Side-chain swaps in a nanobody against ribosomal protein uL23

A phenylalanine one residue from the end of the chain is the landmark of this site on large ribosomal subunit protein uL23 from Natranaerobius thermophilus. It sits in a loop, and the starting nanobody gathers both framework and CDR side chains around it. All the structures and binding outcomes described here are computed predictions, and none has been measured.

Target sequence: MDPRDVIIKPWITEQSTDQMEENKYTFVVAKDANKTQIKDAVQKLFGVKVKQVNTMNMKGKPKRLGIYQGKTPSWKKAIITLTDDSKAIDLFE

Starting nanobody: QLQLVESGGGLVQAGGSMRLSCAASRNIEDLLYGWHRQAPGKQRELVAKIYEIVARYADSVKGRFTISRDNTKNTVYLQMNSLKVEDTAVYYCAAWDQDIWRTYWGQGTQVTVSS

Computed backbone of the complex, before any changes:
């Protein structure tokens, strides 16, 4: 599976930015990706050493467009912890 | 499209201070901003980054450099204090748009720290 099909995009919030100090990086990942696929994809995409992957299934949020009501899509969140000897992920590069 | 223009670089004595500015061509509040630097013969390295009010720094500049942003001016700053000769580099402003997975880079501004 192409790493770019597994790792959809970084998820940047104040919390995820703060967690980068602890070698933790947060991504939106494919809903059907398991932790092994996510680990392999992150290592290939960024050239880093992954210690741990934590995943969460995130609920869609209510959304309104005039009289119509729906939800944003649900999505899968991954928090990637790098090994102490890994280089940092530079999201700009 | 987003354009970034750095300014404020130049020559400064070791121990001195300098403030770099990065002006963005339009208002983009939900971006990750960063400053990178590239010394001659070295790879470009991240110096500081900021998202909203949360800032993080490379170990080599902690306590000496401060990244900040002014959304009313669409400008990101790098305040550099206690400058060392080792800080000599071209400094680049960057902005990363998480919605389209795109990084925008400035042209760079030279900082030279003399002993």
């Amino acid at each position: 599976m192409d790493p770019r099909d597994v790792i959809i995009k970084p998820w940047i919030t104040e919390q995820s930015t703060d967690q980068m100090e602890e070698n933790k990086y947060t991504f939106v990942v494919a809903k059907d990706a398991n932790k092994t696929q996510i680990k392999d994809a992150v290592q290939k995409l960024f050239g880093v050493k992954v210690k741990q992957v934590n995943t969460m299934n995130m609920k869609g949020k209510p959304k309104r467009l005039g009289i119509y009501q729906g939800k944003t899509p649900s999505w899968k969140k991954a928090i990637i912890t790098l090994t102490d000897d890994s280089k940092a992920i530079d999201l700009f590069e | 499209q987003l354009q970034l223009v750095e300014s404020g670089g130049g020559l400064v004595q070791a121990g001195g201070s300098m403030r770099l500015s990065c002006a963005a061509s339009r208002n983009i509040e939900d971006l990750l901003y960063g400053w990178h630097r590239q010394a001659p013969g070295k790879q470009r390295e991240l110096v500081a980054k900021i998202y909203e009010i949360v800032a993080r720094y490379a170990d080599s500049v902690k306590g000496r450099f401060t990244i900040s942003r002014d959304n009313t001016k669409n400008t990101v700053y790098l305040q550099m204090n206690s400058l060392k000769v080792e800080d000599t580099a071209v400094y680049y402003c960057a902005a990363w748009d998480q919605d389209i997975w795109r990084t925008y880079w400035g042209q760079g501004t030279q900082v030279t720290v003399s002993s």

Numbering runs sequentially along each chain and follows no antibody scheme. The landmark is target Phe92, surrounded by binder Leu32, His36, Leu46, Lys49, Ala94, Trp96, Thr103 and Trp105. The binder's CDR3 also lies along the target from Ile7 to Ile12, while CDR2 meets a target helix carrying Glu14, Thr17, Asp18, Met20 and Glu21. Each mutant is built on and compared with the template, meaning the best design so far, which at first is the starting nanobody.

1. Gly34Leu in CDR1 and Tyr51Trp in CDR2 together give a far poorer predicted binder. In the template, Gly34 only grazes target Phe92, while Tyr51 lies against target Ile12, Thr13, Glu14 and Thr17 and hydrogen-bonds to the Ile12 backbone. The mutant cannot be placed reliably on the target. Both swaps add bulk, so crowding is plausible, but either could be responsible.

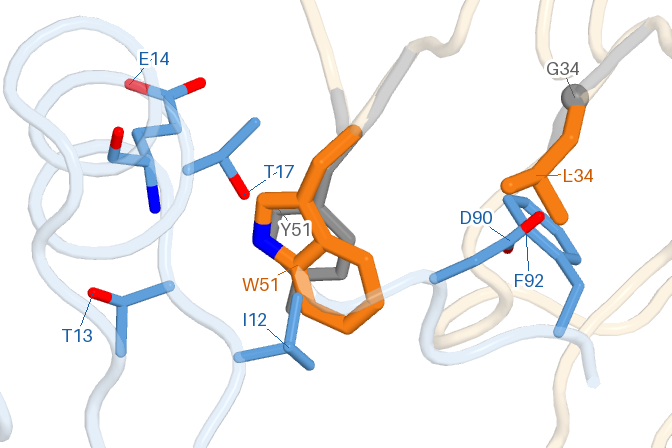
Gly34Leu and Tyr51Trp laid onto the template's pose, with old side chains gray, new ones orange and target residues, including Ile12, Glu14 and Phe92, blue. Dashes in these pictures mark polar contacts in a single prediction; only those that persist from model to model count as bonds in the text.

2. Thr103Met, in CDR3, also makes a much poorer predicted binder. The threonine rests against target Phe92 and hydrogen-bonds to its backbone, and with methionine no dependable complex emerges. Methionine is longer and has no hydroxyl, which suggests that the small size or the hydrogen bonding of threonine matters beside this loop.

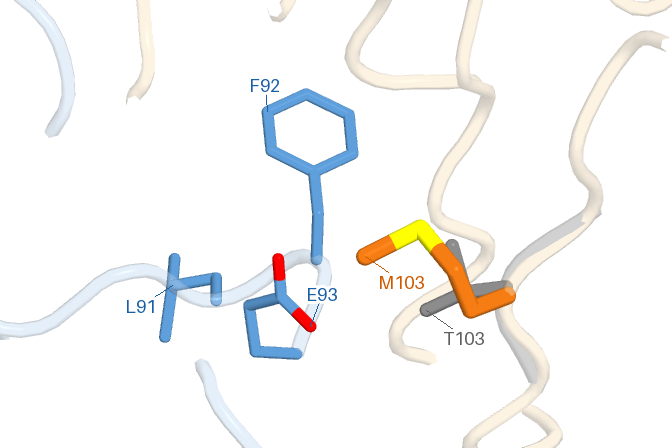
Thr103Met laid onto the template's pose, beside target Leu91, Phe92 and Glu93.

3. With Leu32Tyr in CDR1 and Thr103Asn in CDR3, the nanobody is a poorer predicted binder. Leu32 normally makes nonpolar contact with target Leu91 and Phe92, so both swaps alter the surroundings of the same loop. Tyrosine may be too large, and asparagine, though polar, may not reproduce the geometry of threonine. The mutant's position on the target is uncertain, and the two effects cannot be separated.

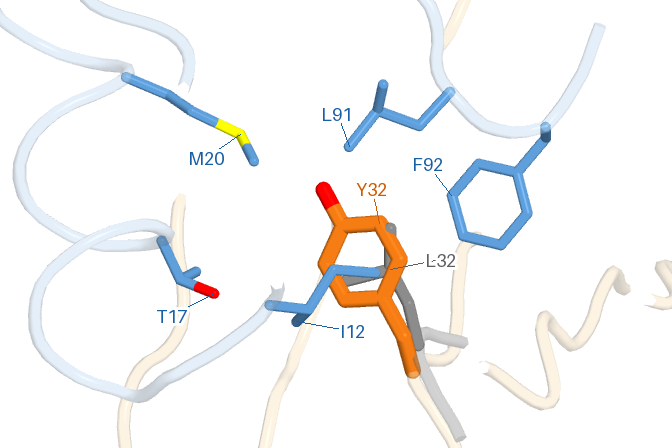
Leu32Tyr with target Ile12, Thr17, Met20, Leu91 and Phe92.

4. Arg56Leu, in CDR2, produces a far better predicted binder and becomes the template. Arginine forms salt bridges with target Asp18 and Glu21, whereas leucine gives these up and settles against Met20 and Glu21. Elsewhere, binder Trp96 loses its hydrogen bond to the backbone of target Leu91. The likely reading is that a compact nonpolar contact with Met20 is worth more than the ion pairs, which often contribute little when water competes for them.

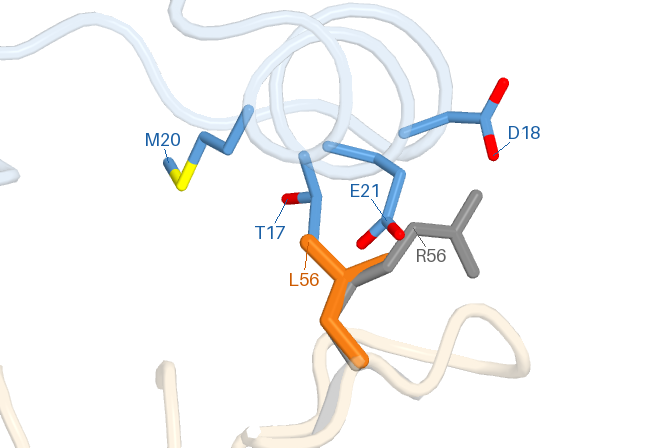
Arg56Leu with target Thr17, Asp18, Met20 and Glu21.

5. Tyr51Phe is about as good a predicted binder as the template, which keeps its tyrosine. Removing the hydroxyl costs the hydrogen bond to the backbone of target Ile12, but the ring still covers Ile12, Thr13, Glu14 and Thr17. Ring packing therefore seems to be the main contribution of this position.

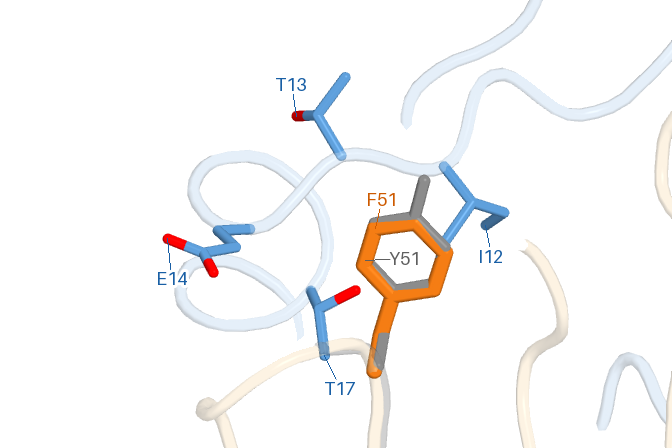
Tyr51Phe with target Ile12, Thr13, Glu14 and Thr17.

6. Leu56Met yields a poorer predicted binder. Methionine reaches the same target residues as leucine, Met20 and Glu21, although binder Lys49 loses its contact with Met20. Being nonpolar is apparently not enough here, and the shorter, branched leucine may fit the helix surface better than a flexible chain does.

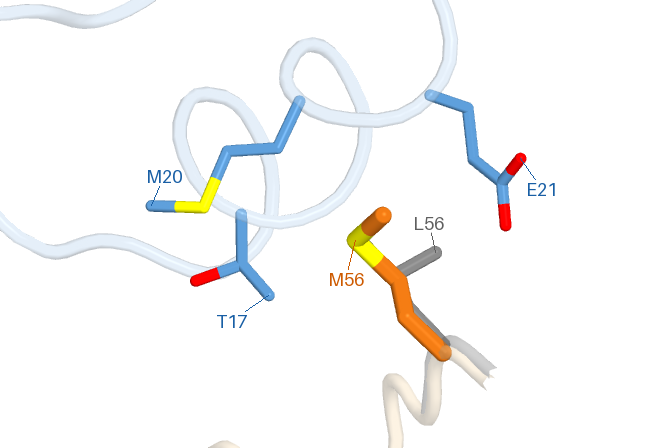
Leu56Met beside target Thr17, Met20 and Glu21.

7. Leu56His is likewise a poorer predicted binder, so leucine stays. Histidine hydrogen-bonds to target Glu21 but no longer touches Met20, and binder Trp96 regains its bond to the backbone of target Leu91. As with arginine, polar bonding to the helix seems not to make up for the missing Met20 contact.

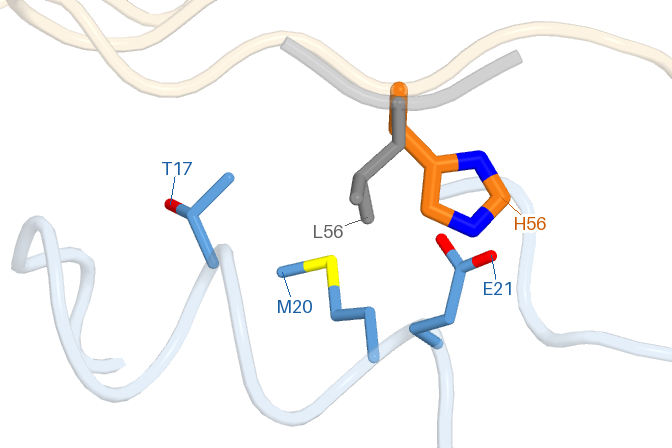
Leu56His beside target Thr17, Met20 and Glu21.

8. Pairing Lys49Phe in CDR2 with Trp101Phe in CDR3 gives a far poorer predicted binder. In the template, Lys49 touches both Met20 and Phe92 of the target, and Trp101 spreads over target Ile8, Lys9, Pro10, Leu45 and Phe46. The mutant has no trustworthy docked structure. A rigid ring may not fit where lysine lies, or the smaller ring at 101 may cover too little surface, and the pair does not tell us which.

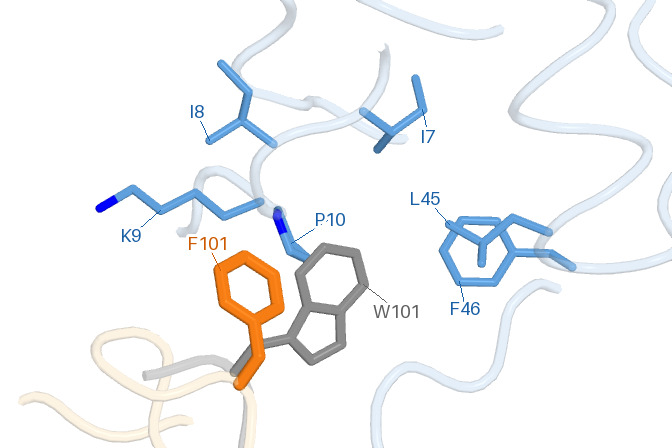
Trp101Phe laid onto the template's pose, with target Ile7 to Pro10, Leu45 and Phe46.

9. The mutant carrying Tyr51Pro and Leu56Tyr is a much poorer predicted binder. Its binding mode is unresolved, so we can reason only from the template. Proline removes the ring that covers target Ile12 to Glu14 and Thr17, and it constrains the CDR2 backbone. Tyrosine puts a large ring where leucine meets target Met20 and Glu21. Either swap could unseat CDR2.

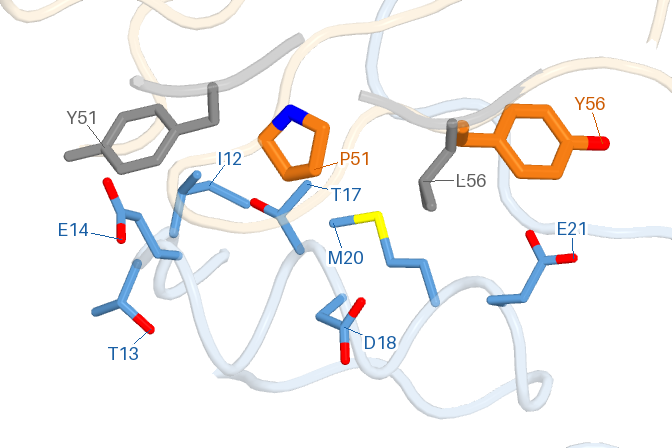
Tyr51Pro and Leu56Tyr laid onto the template's pose, near target Ile12, Glu14, Thr17, Met20 and Glu21.

10. Leu32Phe alone makes a far poorer predicted binder. Leucine fits against target Leu91 and Phe92, but with phenylalanine the nanobody finds no convincing placement. Since both side chains are hydrophobic, size or shape is the probable difficulty, which would also fit the result for the mutant containing Leu32Tyr.

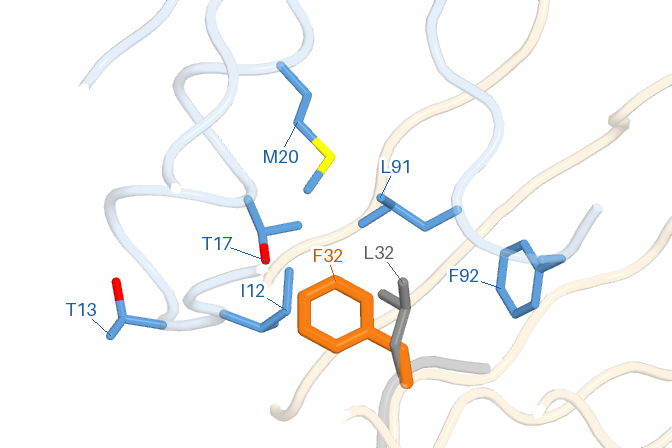
Leu32Phe laid onto the template's pose, near target Ile12, Met20, Leu91 and Phe92.

11. Leu32Lys in CDR1, combined with Glu52Asp in CDR2, leaves a far poorer predicted binder. There is no reliable complex to inspect. Lysine would bring a charge to the nonpolar contact with target Leu91 and Phe92, while aspartate keeps the negative charge that Glu52 holds close to target Glu14. Burying a lysine is the more obvious chemical cost, but neither swap is tested alone.

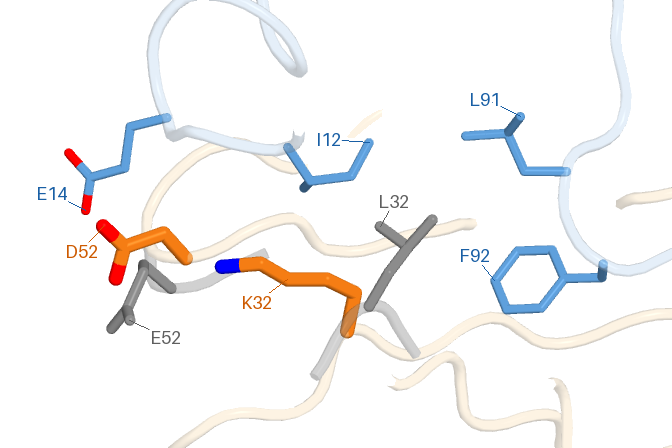
Leu32Lys and Glu52Asp laid onto the template's pose, with target Ile12, Glu14, Leu91 and Phe92.

12. Gly34Glu with Tyr51Phe is a much poorer predicted binder. Tyr51Phe by itself makes little difference on this template, so the evidence points to Gly34Glu. Glycine scarcely meets target Phe92, and the mutant's contacts cannot be read with confidence. Taken with the mutant containing Gly34Leu, this suggests there is little room for a larger side chain, and a charge near the Phe92 ring may add to the cost.

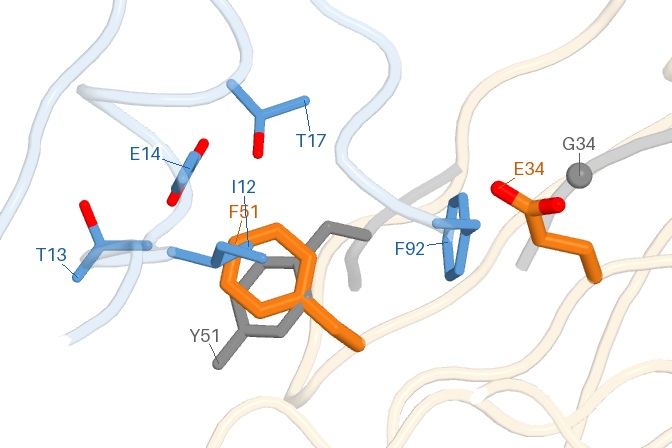
Gly34Glu and Tyr51Phe with target Ile12, Thr13, Glu14, Thr17 and Phe92.

13. Lys49Arg results in a poorer predicted binder. Arginine preserves the positive charge and the contacts with target Met20 and Phe92, while binder Trp101 loses touch with target Phe46. The broader guanidinium group may shift the fit, but the local contacts do not explain the result.

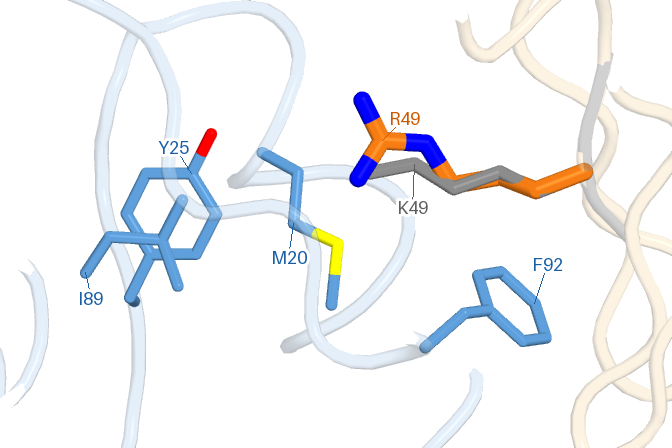
Lys49Arg with target Met20, Tyr25, Ile89 and Phe92.

14. Tyr33Met in CDR1 and Glu52Lys in CDR2 give a better predicted binder, and both pass into the template. Residue 33 only brushes target Phe92 before and after. Lysine at 52 keeps the contact with target Glu14 and removes the pairing of like charges, though it forms no salt bridge. Relief of that repulsion is a reasonable explanation, but a contribution from Met33 cannot be excluded. Meanwhile, binder Trp96 recovers its bond to the backbone of target Leu91, binder Lys49 leaves target Met20, and binder Asp99 loses its salt bridge to target Lys9.

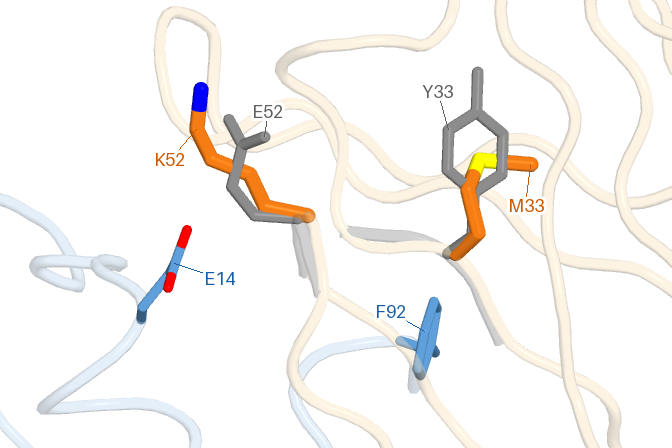
Tyr33Met and Glu52Lys with target Glu14 and Phe92.

15. With Ile53Arg and Leu56Asn, both in CDR2, the mutant is neither a clearly better nor a clearly poorer predicted binder, and the template stands. Ile53 hardly reaches target Glu14, whereas arginine makes a salt bridge to it and adds a hydrogen bond from its own backbone. Asparagine at 56 hydrogen-bonds to target Glu21 but gives up the contacts leucine has in this template with Thr17 and Met20. Binder Lys49 returns to target Met20. A gain at 53 may be cancelling a loss at 56, although both swaps could simply be neutral.

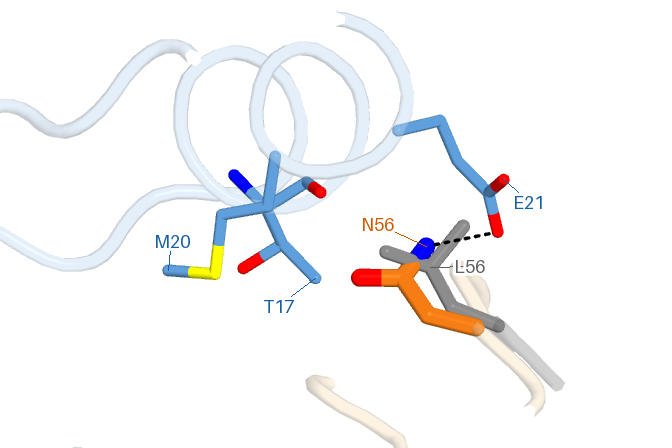
Leu56Asn beside target Thr17, Met20 and Glu21.

16. Trp96Leu, in CDR3, makes a far better predicted binder and is carried forward. Tryptophan touches target Pro10, Ile12, Leu91 and Phe92 and hydrogen-bonds to the Leu91 backbone. Leucine loses that bond and the Pro10 contact but keeps the rest. Around it, binder Leu32 now reaches target Ile12, binder His36 rests against target Asp90, and binder Lys49 regains target Met20. The smaller side chain probably lets its neighbours close in on the target.

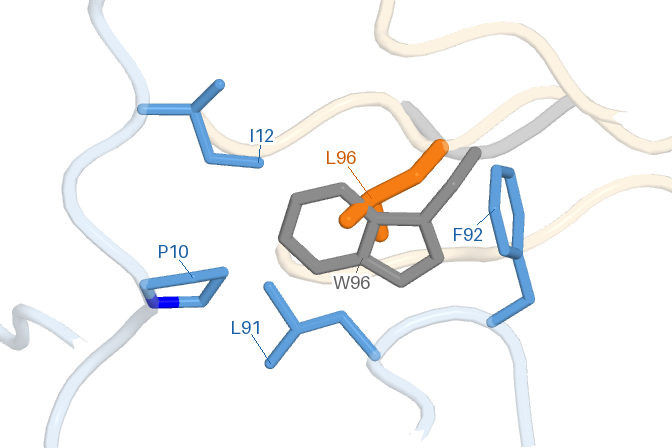
Trp96Leu with target Pro10, Ile12, Leu91 and Phe92.

The best design overall is mutant 16, which carries Tyr33Met, Glu52Lys, Arg56Leu and Trp96Leu. It is a far better predicted binder than the starting nanobody, and its interface is modelled with confidence.

Final nanobody: QLQLVESGGGLVQAGGSMRLSCAASRNIEDLLMGWHRQAPGKQRELVAKIYKIVALYADSVKGRFTISRDNTKNTVYLQMNSLKVEDTAVYYCAALDQDIWRTYWGQGTQVTVSS

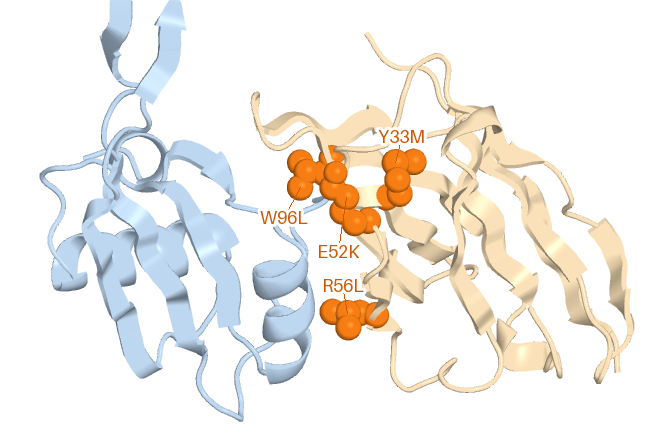
The whole final complex, with the target pale blue, the binder pale orange and the side chains that differ from the start as orange spheres.

Against this target, the predictions favor a close, uncrowded enclosure of Phe92. Leucines at binder positions 32 and 96 each touch both Phe92 and Ile12 of the target, and the aromatic alternatives fare worse. Gly34, Lys49 and Thr103 are best kept, since every mutant that enlarges one of them is a poorer predicted binder. The framework completes the enclosure with His36, Leu46 and Trp105, while binder Arg44 pairs with target Glu93. Further along, the best design keeps the broad ring of Trp101 over target Ile8 to Pro10, Leu45 and Phe46, though that position is never varied alone.

Along the target helix, the predictions favor tyrosine or phenylalanine at binder position 51 and leucine at 56, against target Met20. Lysine appears preferable to an acid at 52, beside target Glu14, with the caveat that it arrives together with Met33. They argue against added bulk or new charge around Phe92, and against sacrificing nonpolar fit for a hydrogen bond or salt bridge, since both large predicted gains give up such bonds in exchange for a leucine.